Mutating a minibinder against a peptidase M15A domain

The target is the C-terminal domain of a peptidase M15A protein: MLITPHFTLDEMTVSQLAAREGFDNAPPLEARANLQLLCGALEQVRALFDAPIIISSGYRSERVNRLIGGASDSQHVQGLAADFTVIEVSPRETVRRISKSAVPFDQLILEFDRWVHLSVTRGTPRRQVLTMRKGSGYLAGLQ

The starting binder has 70 residues: NRNEKIERLMKEIVFILKSNPEIDDAILEEVAEIMKKLKKLGYNAEKFLPFPLYDYISKEQIEKLKRLVQ

This is the structural model for those sequences.
């Protein structure tokens, strides 16, 4: 089922952890609606780079989020965040170009130099850019 | 077109790995066949998507994939 032209519900919700533990990572209606907003932003990212986007994590149920040690207020639980990479573009360059673009985001995070976390909001976006590093935690800006 | 084919195939690999609770030799062979299709298109998936793949399979399984794709 397509959410937007390049993003399916399956790719935004599939979870190996849920499969391993024998439960379903299906979003409730509100999170499903939020995925529409999120995938709209991801389409703009895809257009910015003219390149495929590979989702590593989208919607996380509360149970999935607890099992991976995610923050209790994670935007992934709301269907408002995705972790991804852009084919043939480094995560660092991805964050740099998104941060200077018109792409809507609430948080934009370079995580461990390995992937990008982008979140959206229905409220006033923070347009907050962060860098997450092992040992130092979250640092302001693209470091 | 080529970019659309690469996108579909890469997403298929990720979905196979994320939808299976355990990754056995049969699944590795299925992934290897998709990687061979990518290679024919000039795209080496093991080089350009190590981070998502390496979160779901062991180092030994990655080496096995490399041998299967050779």
């Amino acid at each position: 089922m397509l959410i937007t032209p390049h993003f399916t519900l399956d790719e935004m919700t599939v979870s190996q952890l849920a499969a391993r533990e024998g439960f379903d990572n299906a979003p409730p209606l509100e999170a499903r609606a939020n995925l529409q907003l999120l995938c709209g932003a991801l389409e703009q990212v895809r257009a910015l780079f003219d390149a495929p986007i590979i989702i590593s994590s989208g919607y996380r149920s509360e149970r999935v989020n607890r099992l991976i040690g995610g923050a209790s207020d994670s935007q992934h639980v709301q269907g408002l965040a995705a972790d991804f990479t852009v084919i043939e573009v480094s995560p660092r360059e991805t964050v740099r170009r998104i941060s200077k673009s018109a792409v809507p985001f609430d948080q934009l995070i370079l995580e461990f130099d390995r992937w990008v976390h982008l979140s959206v909001t229905r409220g006033t976006p923070r347009r907050q850019v962060l860098t997450m590093r092992k040992g130092s935690g979250y640092l302001a800006g693209l470091q | 077109n080529r970019n659309e084919k690469i996108e579909r195939l890469m997403k298929e690999i990720v979905f196979i790995l994320k939808s299976n609770p355990e990754i056995d030799d049969a699944i590795l062979e299925e992934v290897a066949e998709i990687m061979k299709k990518l290679k024919k298109l000039g795209y080496n998936a093991e080089k350009f998507l190590p981070f998502p793949l390496y979160d779901y399979i062991s180092k030994e399984q990655i080496e096995k994939l490399k041998r299967l794709v050779q």

The binder's first helix lies across target residues Glu11, Val14, Arg46 and Ile87, while its loops reach the target's Gln16, Glu88 and Arg114. All structures and binding effects here are computed predictions, not experimental findings. Each variant is made from, and compared with, the best design so far, the incumbent.

1. What does Asn20Lys do to a binder loop residue whose backbone hydrogen-bonds to target Gln16? Predicted binding is stronger, and this variant becomes the incumbent. Lysine keeps the same bond and adds nothing, so the contacts leave the gain unexplained.

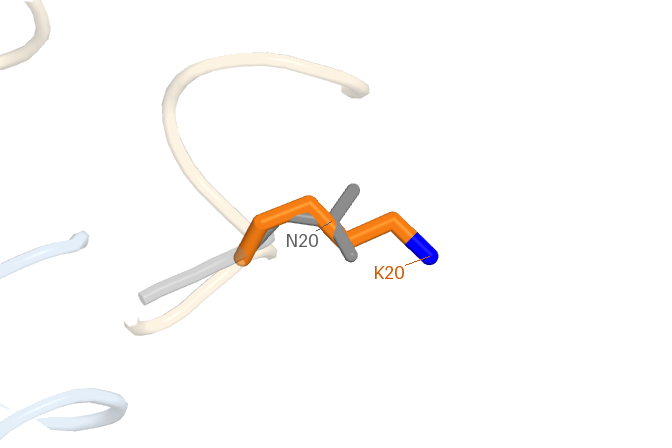
Asn20Lys, with the old side chain gray and the new one orange; target residues, blue in other close-ups, are too distant to draw. Each close-up shows one of several predicted models, with close polar atoms joined by dashes; the text follows the consensus of the predictions, so the two can differ.

2. Lys11, in the binder's first helix, packs and forms a salt bridge with target Glu11 and hydrogen-bonds to the target's His6 backbone. How does Lys11Ser fare? It is predicted to be very damaging. Serine only grazes Glu11, probably lacking both the reach and the charge, and new target contacts from binder Asn3 and Glu4 do not compensate.

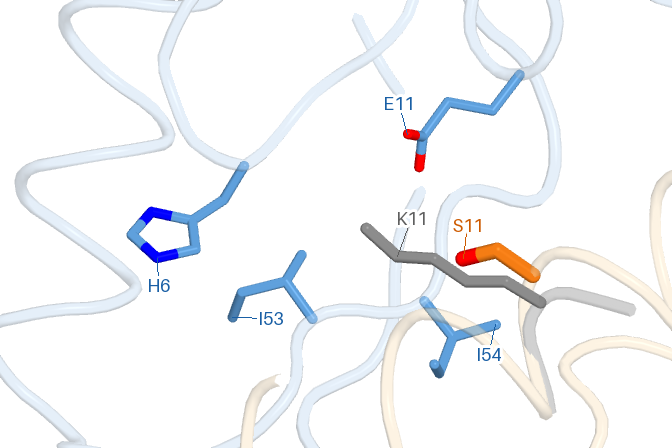
Lys11Ser beside target His6, Glu11, Ile53 and Ile54.

3. Binder Tyr56 rests against target Gln16 from a loop. What follows from Tyr56Pro? The variant is a better predicted binder and takes over as incumbent. Proline still touches Gln16, binder Tyr54 now packs and hydrogen-bonds there too, and binder Pro52 meets target Trp115. Proline restricts the backbone, which may hold this loop in a shape that fits.

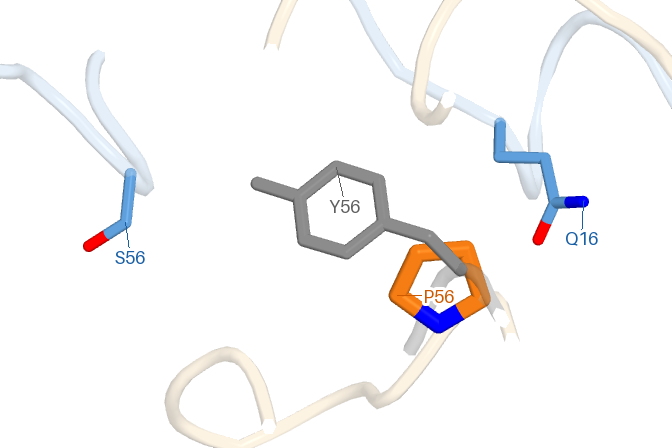
Tyr56Pro with target Gln16 and Ser56.

4. In the same loop, Pro50 brushes target Arg114 and Phe51 now has no lasting contact. What about Pro50Lys with Phe51Leu? Predicted binding is weaker. Lysine merely skims Arg114, and leucine the target's Ser56. Lost rigidity or a positive charge near arginine could be responsible, but the pair does not separate the causes.

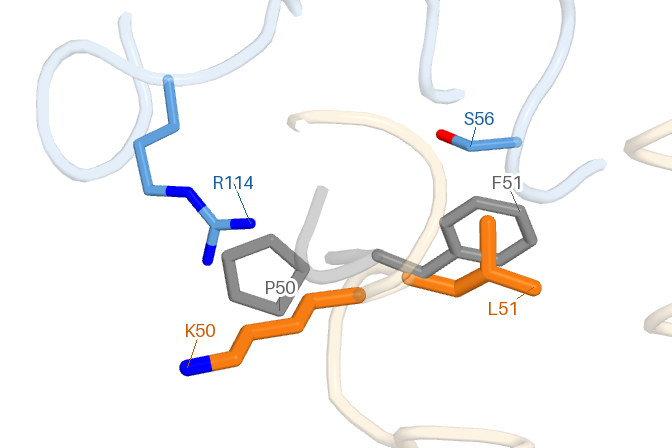
Pro50Lys and Phe51Leu near target Ser56 and Arg114.

5. Binder Lys11 retains its bonds to target His6 and Glu11 and also touches target Ile54, while loop residue Tyr43 lies on target Ile87 and Glu88. How do Lys11His and Tyr43Met do together? They make a poorer predicted binder. Histidine trades lysine's contacts for a hydrogen bond to the target's Ile53 backbone, and methionine keeps only Ile87. The missing salt bridge is a plausible cause, though either mutation may contribute.

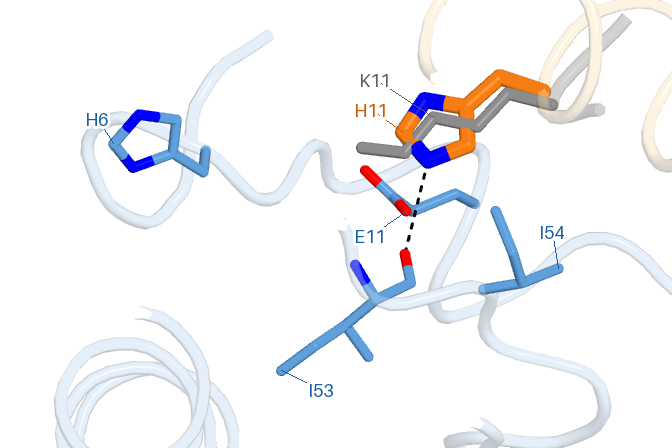
Lys11His among target His6, Glu11, Ile53 and Ile54.

6. Ile27, in the binder's second helix, makes no consistent target contact. Does Ile27Val matter? It is predicted to be tolerated, without displacing the incumbent. Valine also stays clear of the target, but the pose shifts, and the contacts gained and lost elsewhere apparently balance.

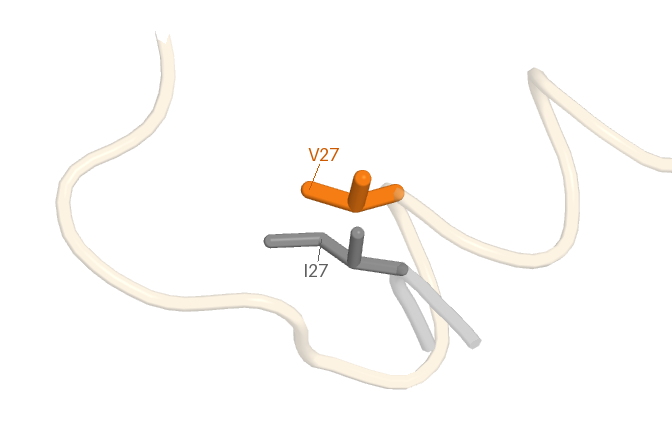
Ile27Val, with no target residue near enough to draw.

7. Neither Phe51 nor Ile57, both in binder loops, steadily touches the target. What comes of Phe51Leu plus Ile57Met? The pair is predicted to be advantageous and is carried forward. Leucine just reaches target Arg114, and methionine has no stable contact. The binder's Pro21 backbone gains a hydrogen bond to target Gln16, while its Lys18 loses one to target Val14. The benefit may be indirect, and neither mutation can claim it alone.

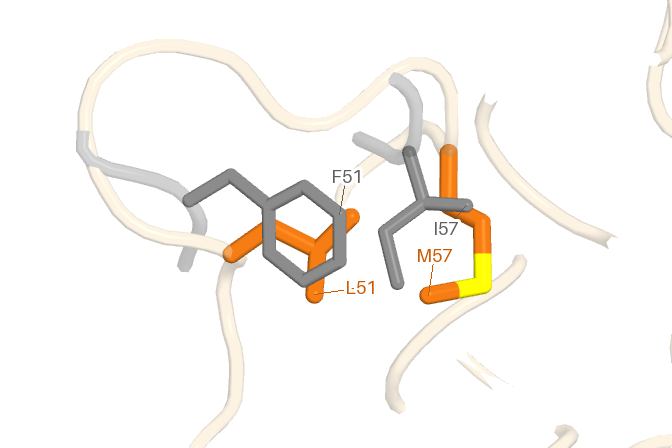
Phe51Leu and Ile57Met, with no target residue within drawing range.

8. Binder Pro56 sits against target Gln16. What happens with Pro56Glu? Predicted binding is weaker. Glutamate keeps that contact, but binder Pro21 and Tyr54 lose their hydrogen bonds to Gln16, and binder Leu53 leaves target Ile68. This fits the idea that proline organizes its neighbors.

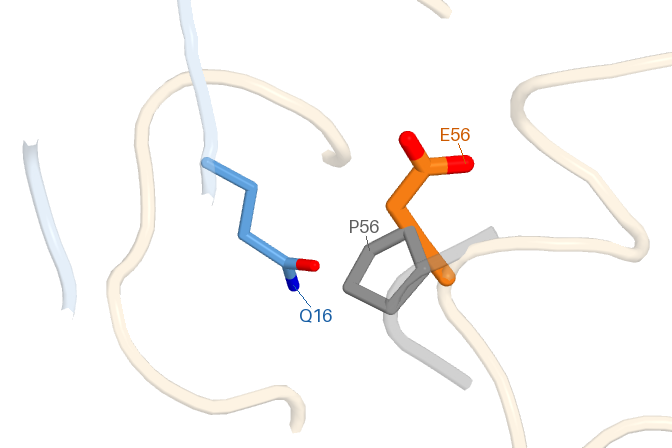
Pro56Glu next to target Gln16.

9. And Pro56Tyr, which puts the original residue back against target Gln16? This is a much poorer predicted binder. Tyrosine still packs there, but binder Phe48 leaves target Ile54 and Thr85, and the binder's Pro21 backbone switches from target Gln16 to Arg20. All three residues tried at position 56 touch Gln16, so proline's advantage probably lies in loop shape.

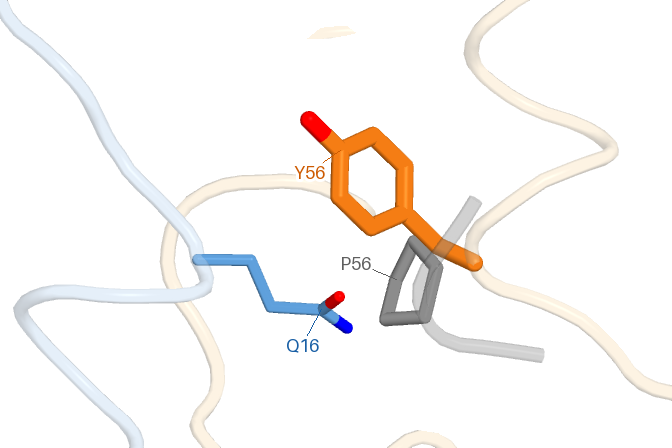
Pro56Tyr next to target Gln16.

10. Binder loop residue Leu53 nestles against target Ile68 and Trp115. What does Leu53Met change? Predicted binding is about the same, and leucine stays. Methionine keeps both partners, suggesting that this greasy patch accepts either similarly sized hydrophobic side chain.

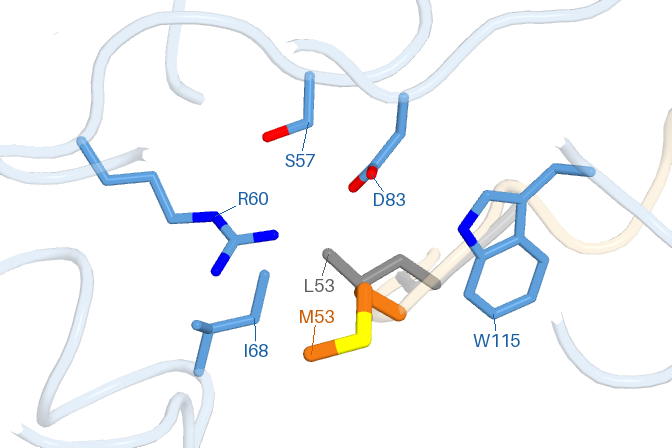
Leu53Met with target Ser57, Arg60, Ile68, Asp83 and Trp115.

11. From a binder loop, Phe48 covers target Ile54 and Thr85. How is Phe48Ile received? It is predicted to be tolerated but is not adopted. The ring's packing disappears, and a backbone hydrogen bond to target Arg114 forms, perhaps offsetting the loss.

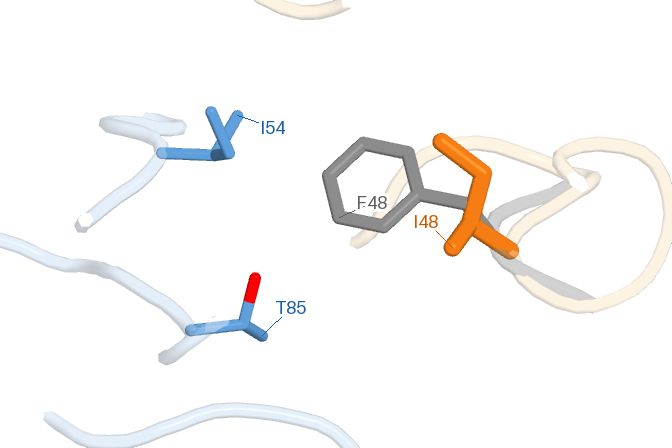
Phe48Ile beside target Ile54 and Thr85.

12. Lys18, in the binder's first helix, packs on target Val14 and hydrogen-bonds to the target backbone at Gln16 and Ser56; binder Pro56 touches Gln16. What of Lys18Tyr with Pro56Glu? Predicted binding is far weaker. Tyrosine keeps the Val14 and Gln16 contacts but loses the bond to Ser56, and glutamate has no steady partner. Pro56Glu alone cost less, so replacing the lysine probably adds harm.

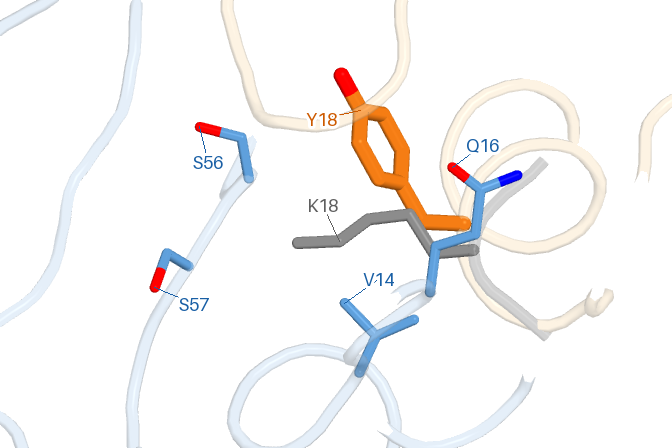
Lys18Tyr with target Val14, Gln16, Ser56 and Ser57.

13. Met10, also in that helix, leans on target Ile54. What is the effect of Met10Lys? It is predicted to be severely damaging. No reliable pose emerges, so new contacts cannot be described. A likely reason is the cost of burying a charge against a hydrophobic surface.

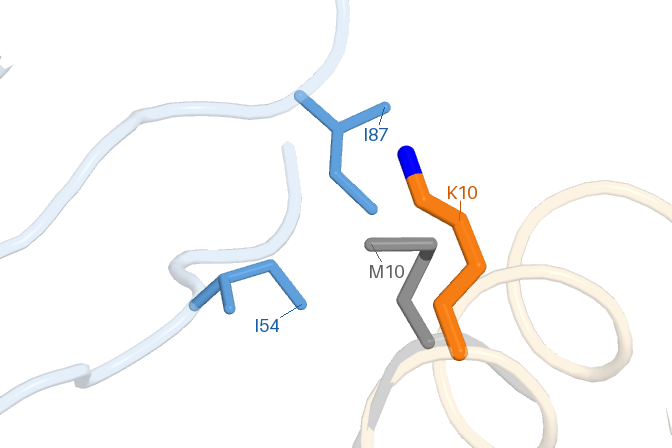
Met10Lys near target Ile54 and Ile87.

14. In the binder's loops, Pro21 touches target Ala19 and bonds through its backbone to target Gln16, while Leu49 grazes target Arg114. How do Pro21Tyr and Leu49Lys fare? The result is a far poorer predicted binder. Tyrosine lies on target Arg20 instead, and lysine still only grazes Arg114. Binder Pro50, Pro52 and Tyr54 also lose contacts, suggesting disturbed loops, though the blame cannot be divided.

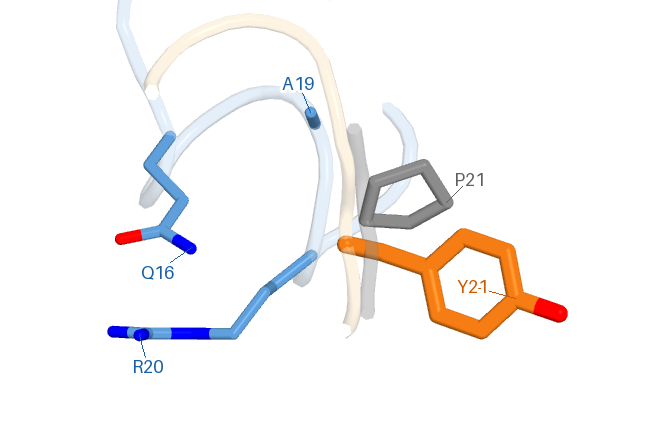
Pro21Tyr with target Gln16, Ala19 and Arg20.

15. In the first helix, binder Glu7 pairs with target Arg46 and touches target Pro52, while binder Lys11 bonds to target Glu11 and His6. What do Glu7Lys and Lys11Phe bring? Predicted binding is much weaker. Phenylalanine merely packs on Glu11. The new Lys7 takes over the salt bridge to Glu11, and binder Glu4 picks up Arg46, but binder Tyr43 loses target Ile87 and Glu88. Apparently salt bridges made from other positions are no substitute for the original arrangement.

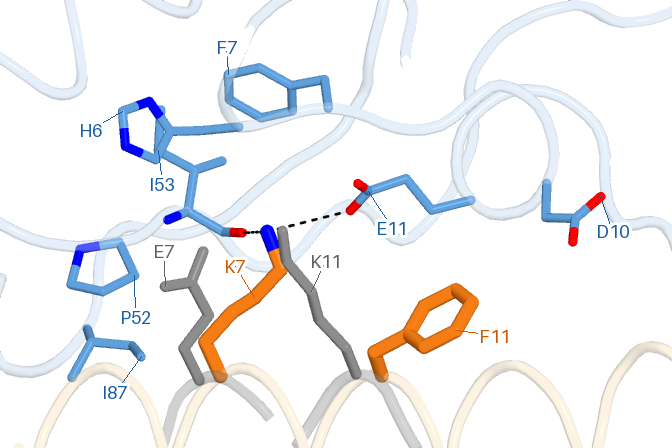
Glu7Lys and Lys11Phe with target residues including His6, Glu11, Pro52 and Ile53.

16. Asn3, near the start of that helix, touches target Pro52. What does Asn3Tyr do? It is predicted to be neutral, so asparagine stays. Tyrosine spreads over target Ala51, Pro52 and Ile87 and hydrogen-bonds to target Glu88, yet these additions bring no clear predicted gain.

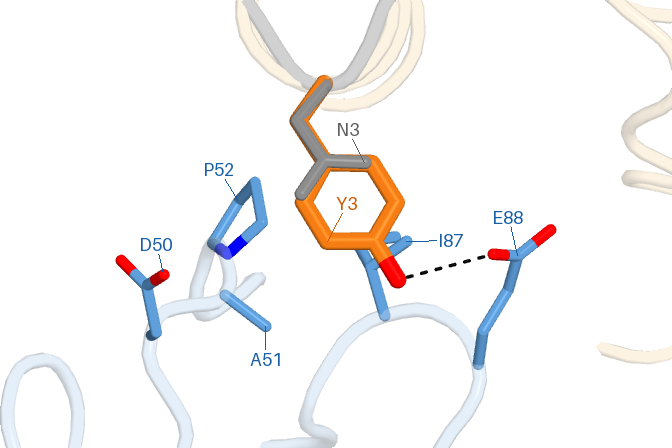
Asn3Tyr with target Asp50, Ala51, Pro52, Ile87 and Glu88.

The best design is variant 7, which carries Asn20Lys, Phe51Leu, Tyr56Pro and Ile57Met: NRNEKIERLMKEIVFILKSKPEIDDAILEEVAEIMKKLKKLGYNAEKFLPLPLYDPMSKEQIEKLKRLVQ

It is a far better predicted binder than the starting design, and its interface is modelled with confidence.

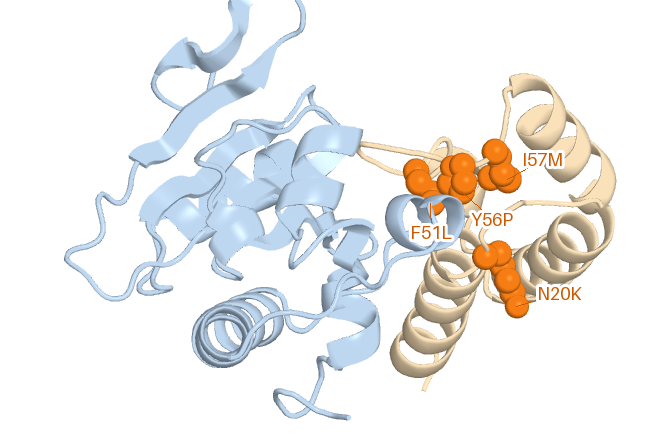
The final complex, target pale blue and binder pale orange, with side chains that differ from the start as orange spheres.

What does this target want? Along the binder's first helix, the predictions favor hydrophobic Met10 against target Ile54 and long, positive Lys11 at target Glu11. On evidence from paired mutations only, they also favor Glu7 facing target Arg46 and Lys18 reaching the target's Ser56 backbone.

In the loops, they favor Pro56, which seems to position Tyr54 at target Gln16, and leucine or methionine at 53 against target Ile68 and Trp115. Lys20 and the Leu51 and Met57 pair help for less clear reasons, and Pro21, Tyr43 and Pro50 are tentatively worth keeping. Positions 3, 27 and 48 allow some change. The predictions argue against a charge at 10, giving up the lysine at 11, and replacing the proline at 56.